User: Which surface of this bacterial carrier domain-containing protein does my nanobody cover?

Target: MDQRTPTSIGKWILFHRQRMKGAGMDEMKEIVLEYIVDEYLDEDEGDEVSYDSPLISSGIVDSFSMVSLKRFLESKYRITLPDEEATPEAFDTVNSICRLVQKHLG

Starting nanobody: QVQLVESGGGMVQPGGSLRLSCAASGFTIRKRSMSWVRRAPGKGPEWVSTIWRVYGPLSYADSVKGRFTISRDNAKNTLYLQMNSLKPEDTALYYCATFSFSSRANRNHWGQGTQVTVSS

Structure prediction before any mutation:
């Protein structure tokens, strides 16, 4: 099964993609935006979301969903986002999210 | 039903060029990041390139930077890999794929691959 089937390729690619750092800020923004669109929106709704689109204040990501978004960022980038910094204001756009994550990467 | 079908592989001499295609059905490639991955004989899989869905930069493995170009034609729902200045070490089975970090329904798909052979 493994030698011809995409399944073994898929498991390796998924593991590698999950561990890909996002070499620059632009790649980080794409990763975060992709997660938000795939997790919280239907495929068609995602076309209207950009790096500056309001996420929390628009209702795309409600305050309950912020917890899961915070956990995704912490896991993906292996960081801890202090609760006092992980505010609705800080999470309101992909740009502000990525600035917060960058601050904690070191 | 999601399907990815790679084509365009073949035999080529070193220094030559090939263009791979990946026809997608069952989803719209514009709405997902898309990747090429290759597997050389006797080796594990190697990530080659990603085109990010929105504004993104094109990402490439160091081994192919400057020689390979990923692109897509949204009207044809098709992903491409233009491979120039090919080397014997580029010999591999090439797959196109899409993967998601989302916890929602499985959105991870890849094709059967297309063989590229670079030899004198």
């Amino acid at each position: 099964m493994d030698q011809r089937t995409p399944t073994s390729i898929g498991k390796w690619i998924l593991f590698h993609r999950q561990r890909m750092k996002g070499a620059g800020m632009d790649e980080m923004k794409e990763i975060v935006l992709e997660y938000i669109v795939d997790e919280y929106l239907d495929e068609d709704e995602g076309d209207e979301v950009s790096y500056d689109s309001p996420l929390i204040s628009s209702g795309i990501v409600d305050s309950f969903s912020m917890v899961s978004l915070k956990r995704f960022l912490e896991s993906k980038y292996r960081i801890t986002l202090p609760d006092e910094e992980a505010t609705p204001e800080a999470f309101d756009t992909v740009n502000s999210i990525c600035r917060l994550v960058q601050k904690h990467l070191g | 039903q999601v399907q990815l079908v790679e084509s365009g592989g073949g035999m080529v001499q070193p220094g030559g060029s090939l263009r791979l295609s990946c026809a997608a059905s069952g989803f719209t490639i514009r709405k997902r990041s898309m990747s090429w991955v290759r597997r050389a004989p006797g080796k594990g899989p190697e990530w080659v390139s990603t085109i990010w869905r929105v504004y993104g930069p094109l990402s490439y493995a160091d081994s192919v930077k400057g020689r390979f170009t990923i692109s897509r034609d949204n009207a044809k729902n098709t992903l491409y890999l233009q491979m120039n200045s090919l080397k014997p070490e580029d010999t591999a089975l090439y797959y196109c794929a899409t993967f998601s970090f989302s916890s929602r329904a499985n959105r991870n798909h890849w094709g059967q691959g297309t063989q590229v052979t670079v030899s004198s």

Expert: It covers a mostly helical face, with hydrophobic target residues such as I13, I31 and F72 beside an acidic stretch including E30, E34, D38 and E39. All structures and binding outcomes here are computed rather than measured. Numbering runs sequentially along each chain, without an antibody scheme. Each mutant is compared with the reference, the best design so far.

User: Tell me plainly whether R30L+Y55V+S59L helps or harms binding.

Expert: It is predicted to harm it. Leucines cannot keep binder R30's salt bridge to target D47 or S59's hydrogen bond to target E27, while Y55 only grazes the target. Those polar losses may be responsible, but the mutant has no reliable pose.

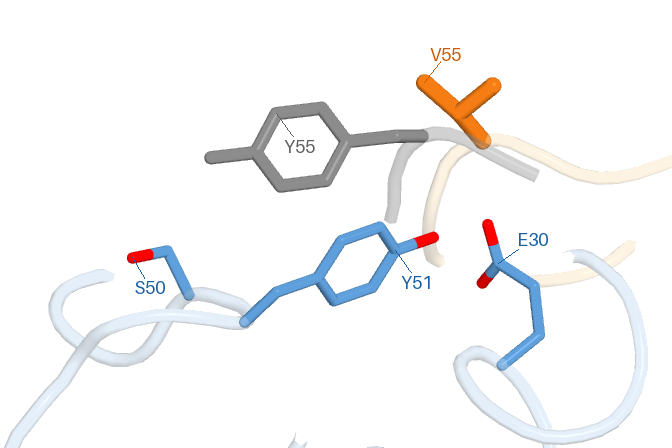
Y55V near target E30, S50 and Y51, with the old side chain gray, the new one orange and target residues blue. These views use one predicted model apiece and draw its polar contacts as dashes; only those that persist from model to model count as bonds in the text.

User: R30H+K31Q: good idea or bad idea?

Expert: Bad idea; predicted binding drops sharply, leaving the pose uncertain. These CDR1 residues form salt bridges with target D47 and D44, and largely neutral replacements probably suit that acidic patch poorly.

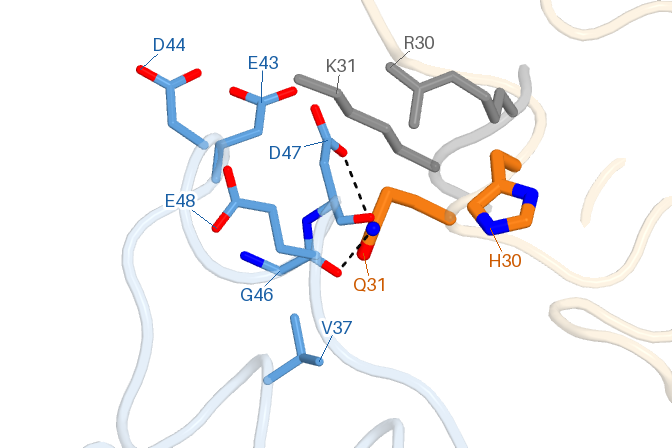
R30H+K31Q near target E43, D44 and D47.

User: Predict the consequence of K31H+S33D+Y55F for target engagement.

Expert: Probably much weaker engagement. No dependable pose emerges, but the binder gives up K31's charge near target D44. It also gains an acid where S33 hydrogen-bonds to target R17 and E34, and E34 could repel it.

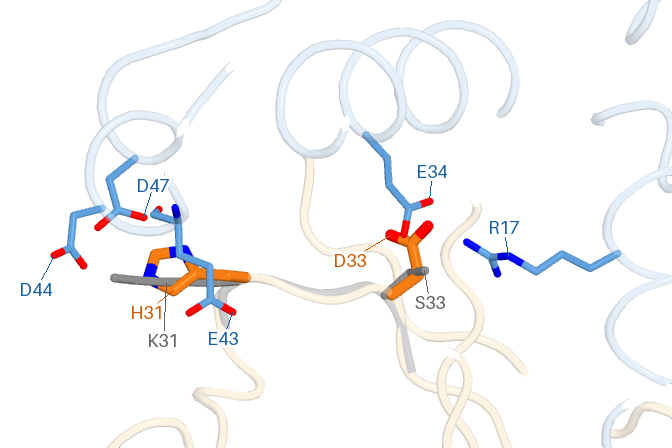
K31H+S33D overlaid on the reference pose near target R17, E34 and D44.

User: Is it true that S33Y+F101W+R104K leaves binding unaffected?

Expert: No, predicted binding falls steeply. Binder F101 nestles against target I31 and F72, and R104 pairs with target D42. Lysine keeps the charge, so crowding at binder positions 33 and 101 is plausible, though the new contacts are unresolved.

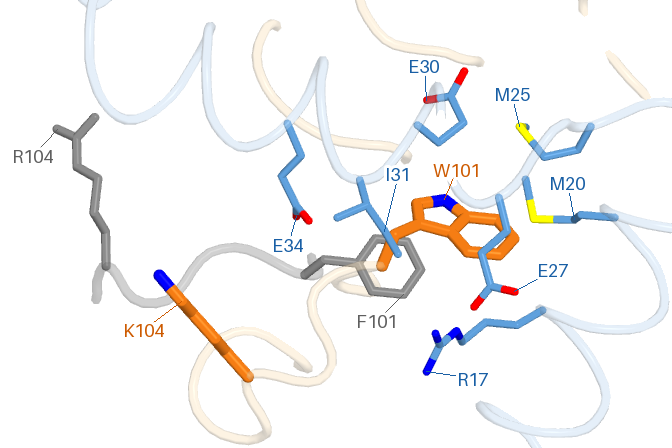
F101W+R104K with target R17, I31 and E34.

User: Does S100H+F101Q+S102Y help or harm?

Expert: It harms predicted binding badly. The two CDR3 serines hydrogen-bond to target D38 and E39. Rings may not fit there, and glutamine makes a hydrophobic contact polar, but no trustworthy pose tests either explanation.

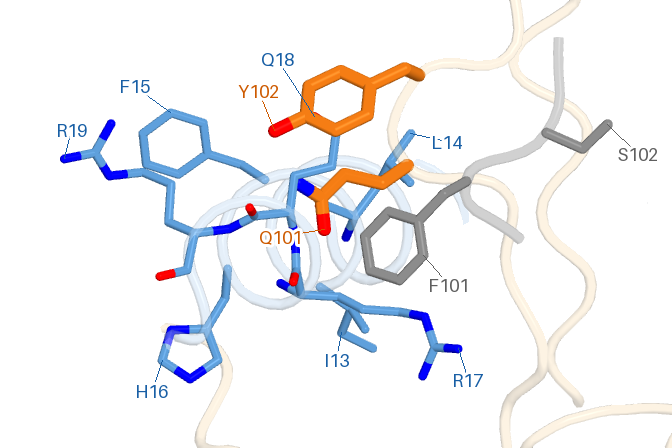
F101Q+S102Y overlaid on the reference pose near target L14, R17 and Q18.

User: Is Y55Q+S103P a good idea or a bad one?

Expert: Neither, really. Predicted binding holds steady, and the reference stays. Binder position 55 still just brushes target E30. Proline loses S103's hydrogen bonds to target E39, while binder R104 trades its other E39 contacts for a salt bridge, perhaps compensating.

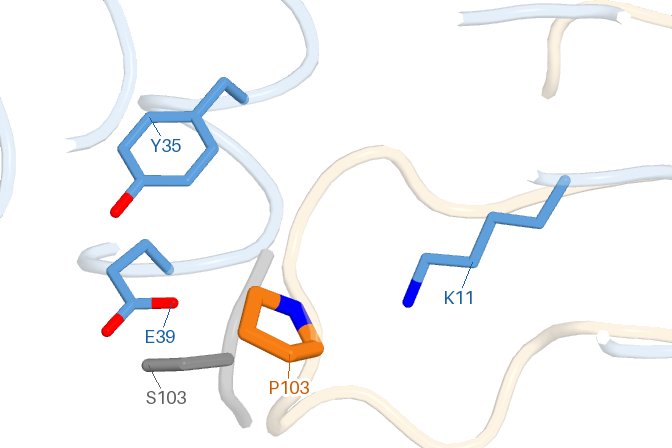
S103P near target K11, Y35 and E39.

User: What do you predict for S33T+V54N+F99W?

Expert: Probably weaker engagement. Binder T33 keeps the hydrogen bond to target E34 but loses that to R17. Binder W99 also loses an R17 bond, and lies against target I13 and M20 instead of G10 and I13. New bonds, including binder N54's to target E30, apparently fall short of compensating.

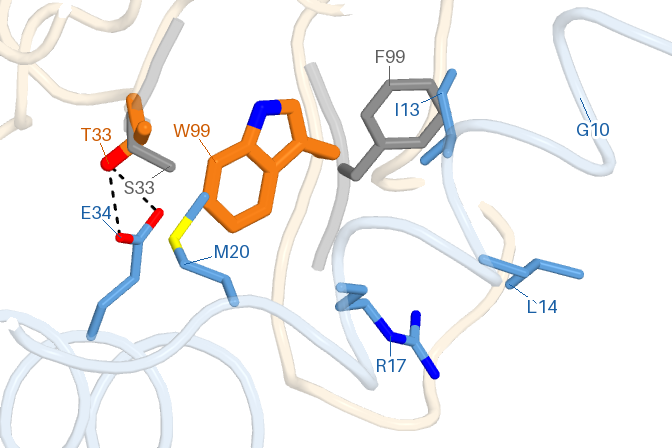
S33T+F99W near target I13, R17, M20 and E34.

User: Would F27Y+P57E+R104Y leave binding unaffected?

Expert: No, modelled binding plunges, with no settled pose. Binder P57 rests against target D26 and E27, likely hostile neighbours for glutamate, and tyrosine cannot replace R104's salt bridge to target D42. Binder F27 has little contact to lose.

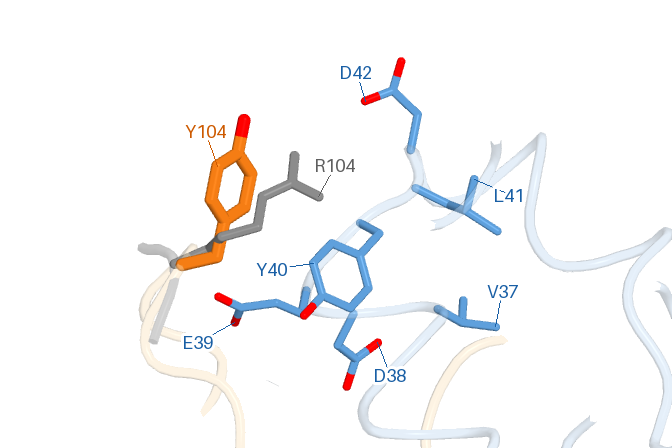
R104Y overlaid on the reference pose near target E39, L41 and D42.

User: Tell me whether R53L+S100L+F101Y helps or harms.

Expert: It is expected to harm binding greatly. Binder R53, against target V37, loses its charge, S100 loses the hydroxyl that bonds to target D38, and F101 gains one among partly hydrophobic neighbours. The pose is uncertain, and any of these could matter.

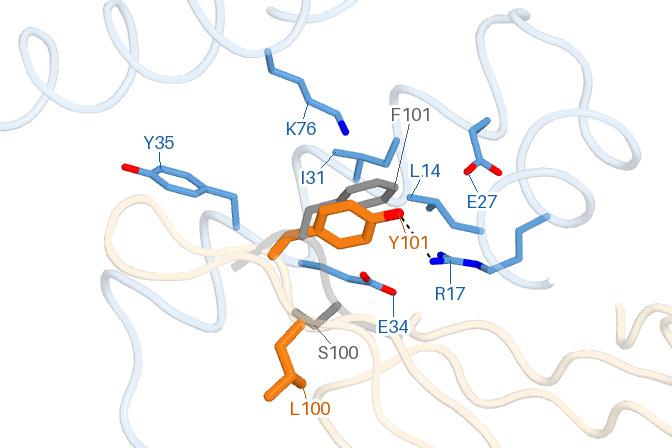
S100L+F101Y with target L14, R17, I31 and K76.

User: S33D+Y55F: good or bad for binding?

Expert: Bad; predicted affinity drops heavily, without a credible pose. Since binder position 55 tolerates glutamine, I suspect repulsion between binder D33 and target E34, although neither swap is tested alone.

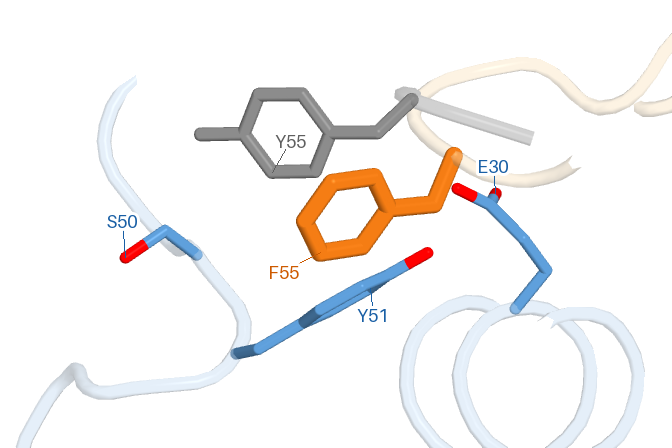
Y55F overlaid on the reference pose near target E30, S50 and Y51.

User: Predict what Y55F+R104W+R107P does to engagement.

Expert: It probably becomes far weaker. The CDR3 arginines form salt bridges with target D42 and D38. The mutant cannot be placed reliably, but both charges disappear, and proline may also distort the loop.

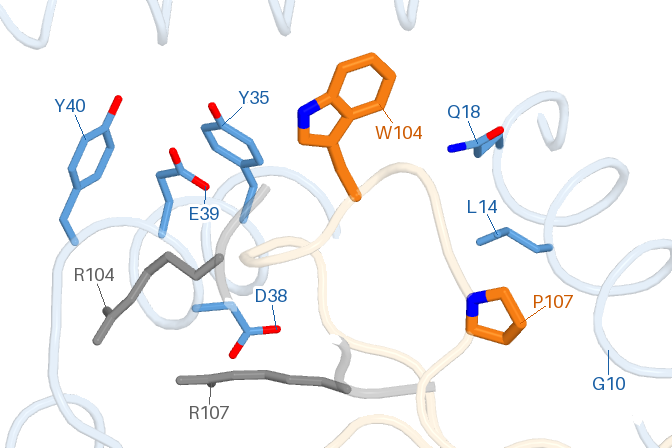
R104W+R107P overlaid on the reference pose near target Y35, D38 and E39.

User: Is binding unaffected by S33D+W52Y+Y55F?

Expert: No, a large drop is predicted. Binder W52 lies against target M20, E30 and I31, and tyrosine's placement is unclear. S33D+Y55F already fares very poorly, so this says little about W52Y.

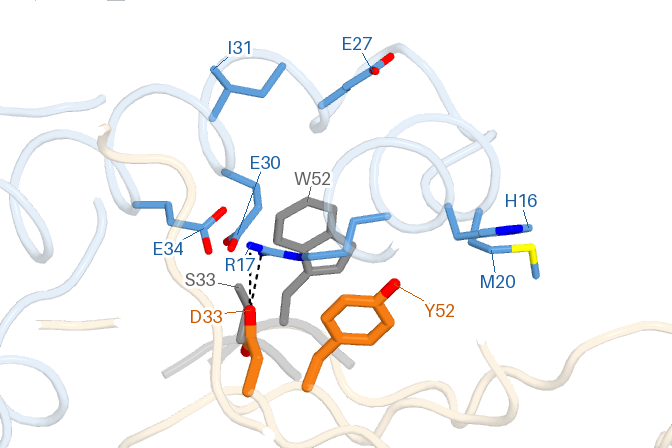
S33D+W52Y with target R17, M20, E30 and E34.

User: Plainly, does W52Y+V54H+N108D help or harm?

Expert: It helps predicted binding and becomes the reference. Binder Y52 keeps tryptophan's contact with target E30 and I31 and adds a hydrogen bond to E27. Binder position 108, previously marginal, gains a salt bridge to target R17. These gains seem to outweigh binder H54 losing valine's hold on target E30 and L33.

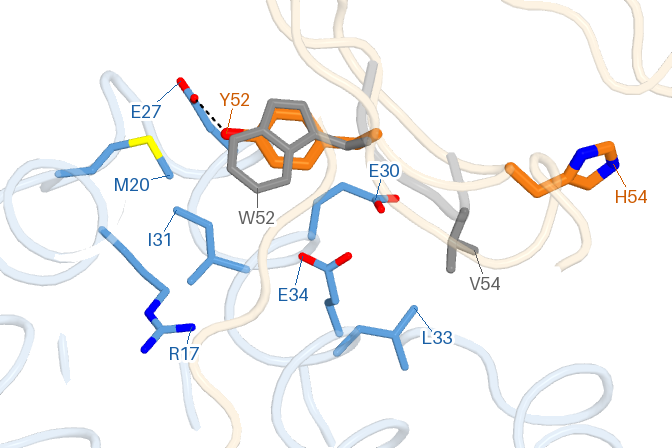
W52Y+V54H near target E27, E30, I31 and L33.

User: Is G56S+F99P+S103A a good idea?

Expert: A bad one; computed binding falls sharply, and no clear pose remains. Proline removes binder F99's ring from target I13 and R17, and alanine lacks S103's hydroxyl for target E39. Binder G56 has no steady contact, though its flexibility might matter.

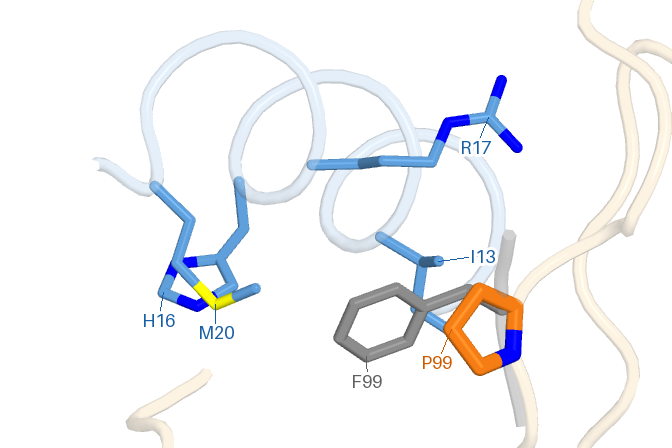
F99P overlaid on the reference pose near target I13 and R17.

User: What is the likely consequence of K31R+R32Y+P57T?

Expert: Probably stronger engagement, making this the reference. Binder T57 keeps proline's packing and adds backbone and side-chain hydrogen bonds to target E30. Binder R31 retains salt bridges to target E43 and D47, while Y32 makes no lasting contact. Binder R30 loses its bridge, but R53 gains bridges to target E34 and D38, so part of the benefit may be indirect.

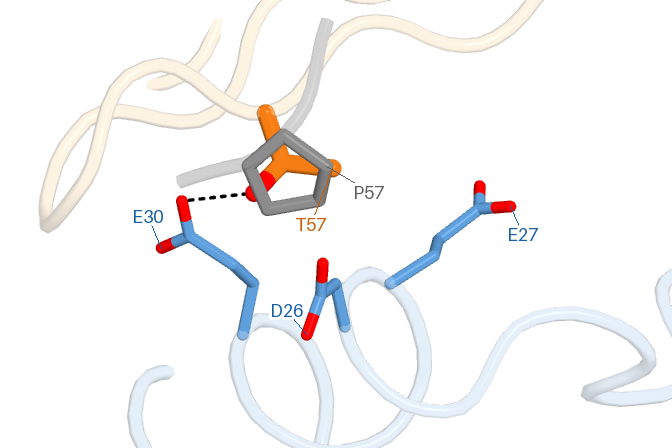
P57T near target D26, E27 and E30.

User: Is it true that F99L+M101 in place of F101, that is F99L+F101M, leaves binding unchanged?

Expert: No, predicted binding rises, and both swaps join the reference. Binder L99 contacts target L14 instead of I13. Binder M101 keeps target F72 and K76 while exchanging R17 and I31 for L14 and F15. Nonaromatic side chains may fit this hydrophobic patch better, though neither swap earns the credit alone.

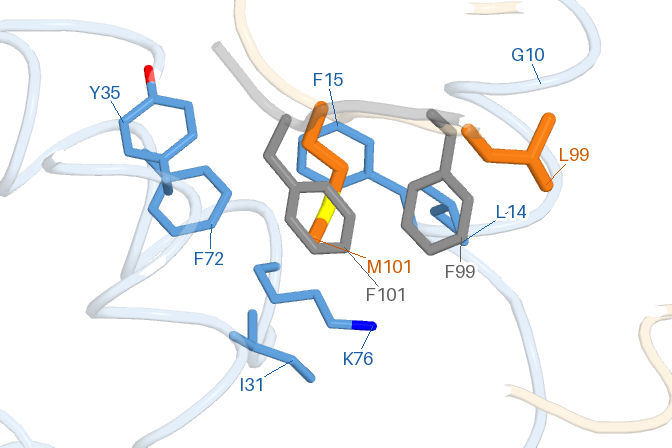
F99L+F101M near target L14, F15, F72 and K76.

User: Does S59G+D108N help or harm binding?

Expert: The prediction is that it harms. Glycine loses binder S59's hydrogen bond and packing with target E27. Binder D108 only skims the target in this reference, as does N108, making the serine the likelier loss.

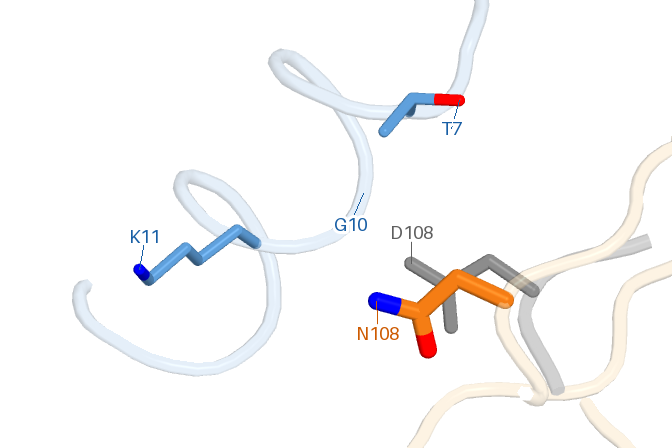
D108N near target T7, G10 and K11.

User: L58P+S102K: good idea or bad?

Expert: Bad; expected affinity drops steeply. Binder K102 still touches target D38 but loses serine's hydrogen bonds to target K11 and E39, and the pose shifts. Lysine may be too long despite its suitable charge. Binder position 58 has no steady contact either way, though proline could alter the backbone.

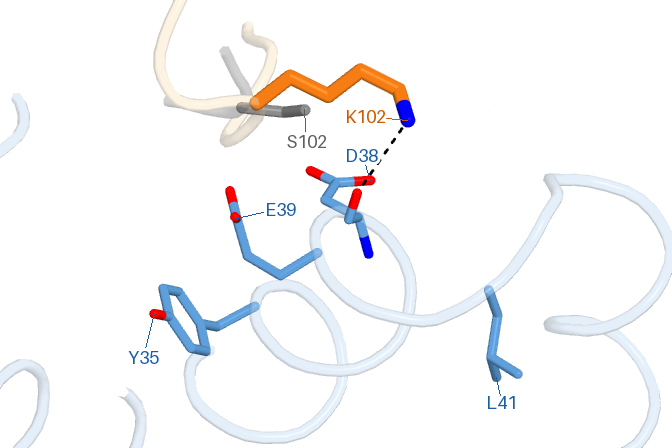
S102K near target Y35, D38 and E39.

User: Predict the effect of R53D+Y55E+M101F on engagement.

Expert: Probably far weaker, with no convincing pose. Binder R53 pairs with target E34 and D38, and Y55 now lies against target E30 and Y51, so acids at both positions invite repulsion. Earlier references accommodate F101, making that reversal a less likely sole cause.

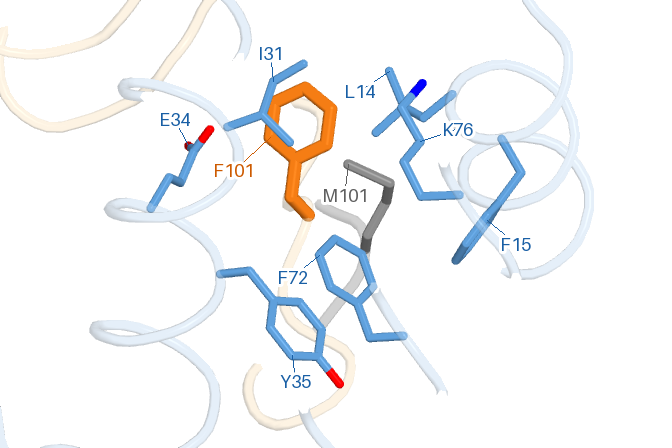
M101F overlaid on the reference pose near target L14, F15 and F72.

User: Which design is best overall?

Expert: The one carrying K31R+R32Y+W52Y+V54H+P57T+F99L+F101M+N108D, which has a confidently modelled interface and is predicted to bind far better than the start.

Its sequence: QVQLVESGGGMVQPGGSLRLSCAASGFTIRRYSMSWVRRAPGKGPEWVSTIYRHYGTLSYADSVKGRFTISRDNAKNTLYLQMNSLKPEDTALYYCATLSMSSRANRDHWGQGTQVTVSS

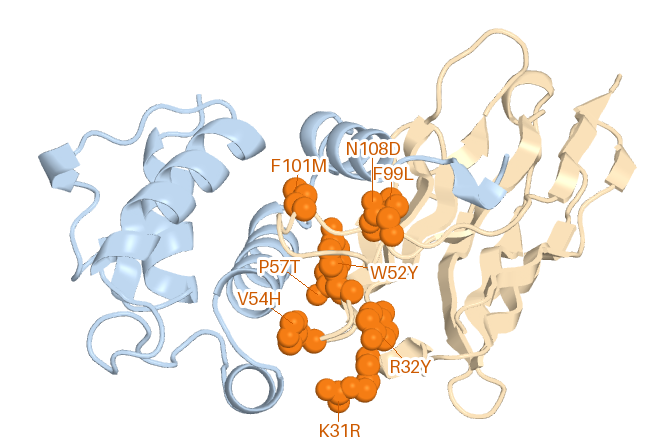
The whole final complex, with the target pale blue, the binder pale orange and changed side chains as orange spheres.

User: What does this target want from a binder?

Expert: The predictions favor positive charges and hydrogen-bond donors along its acidic surface. Binder R31 meets target D47, and R53 meets target E34 and D38. Hydroxyls on binder Y52, T57 and S59 serve target E27 and E30. Binder serines 33, 102 and 103 bond along target E34, D38 and E39, with binder R104 holding the nearby backbone.

On the hydrophobic side, they favor binder L99 and M101 together against target L14, F15 and F72, with the binder's framework covering target I13.

They argue against acids at binder positions 33, 53 and 57, bulk at 100 and 102, and stripping positive charge from CDR1 or CDR3. Because the swaps come in groups, each of these preferences remains an inference.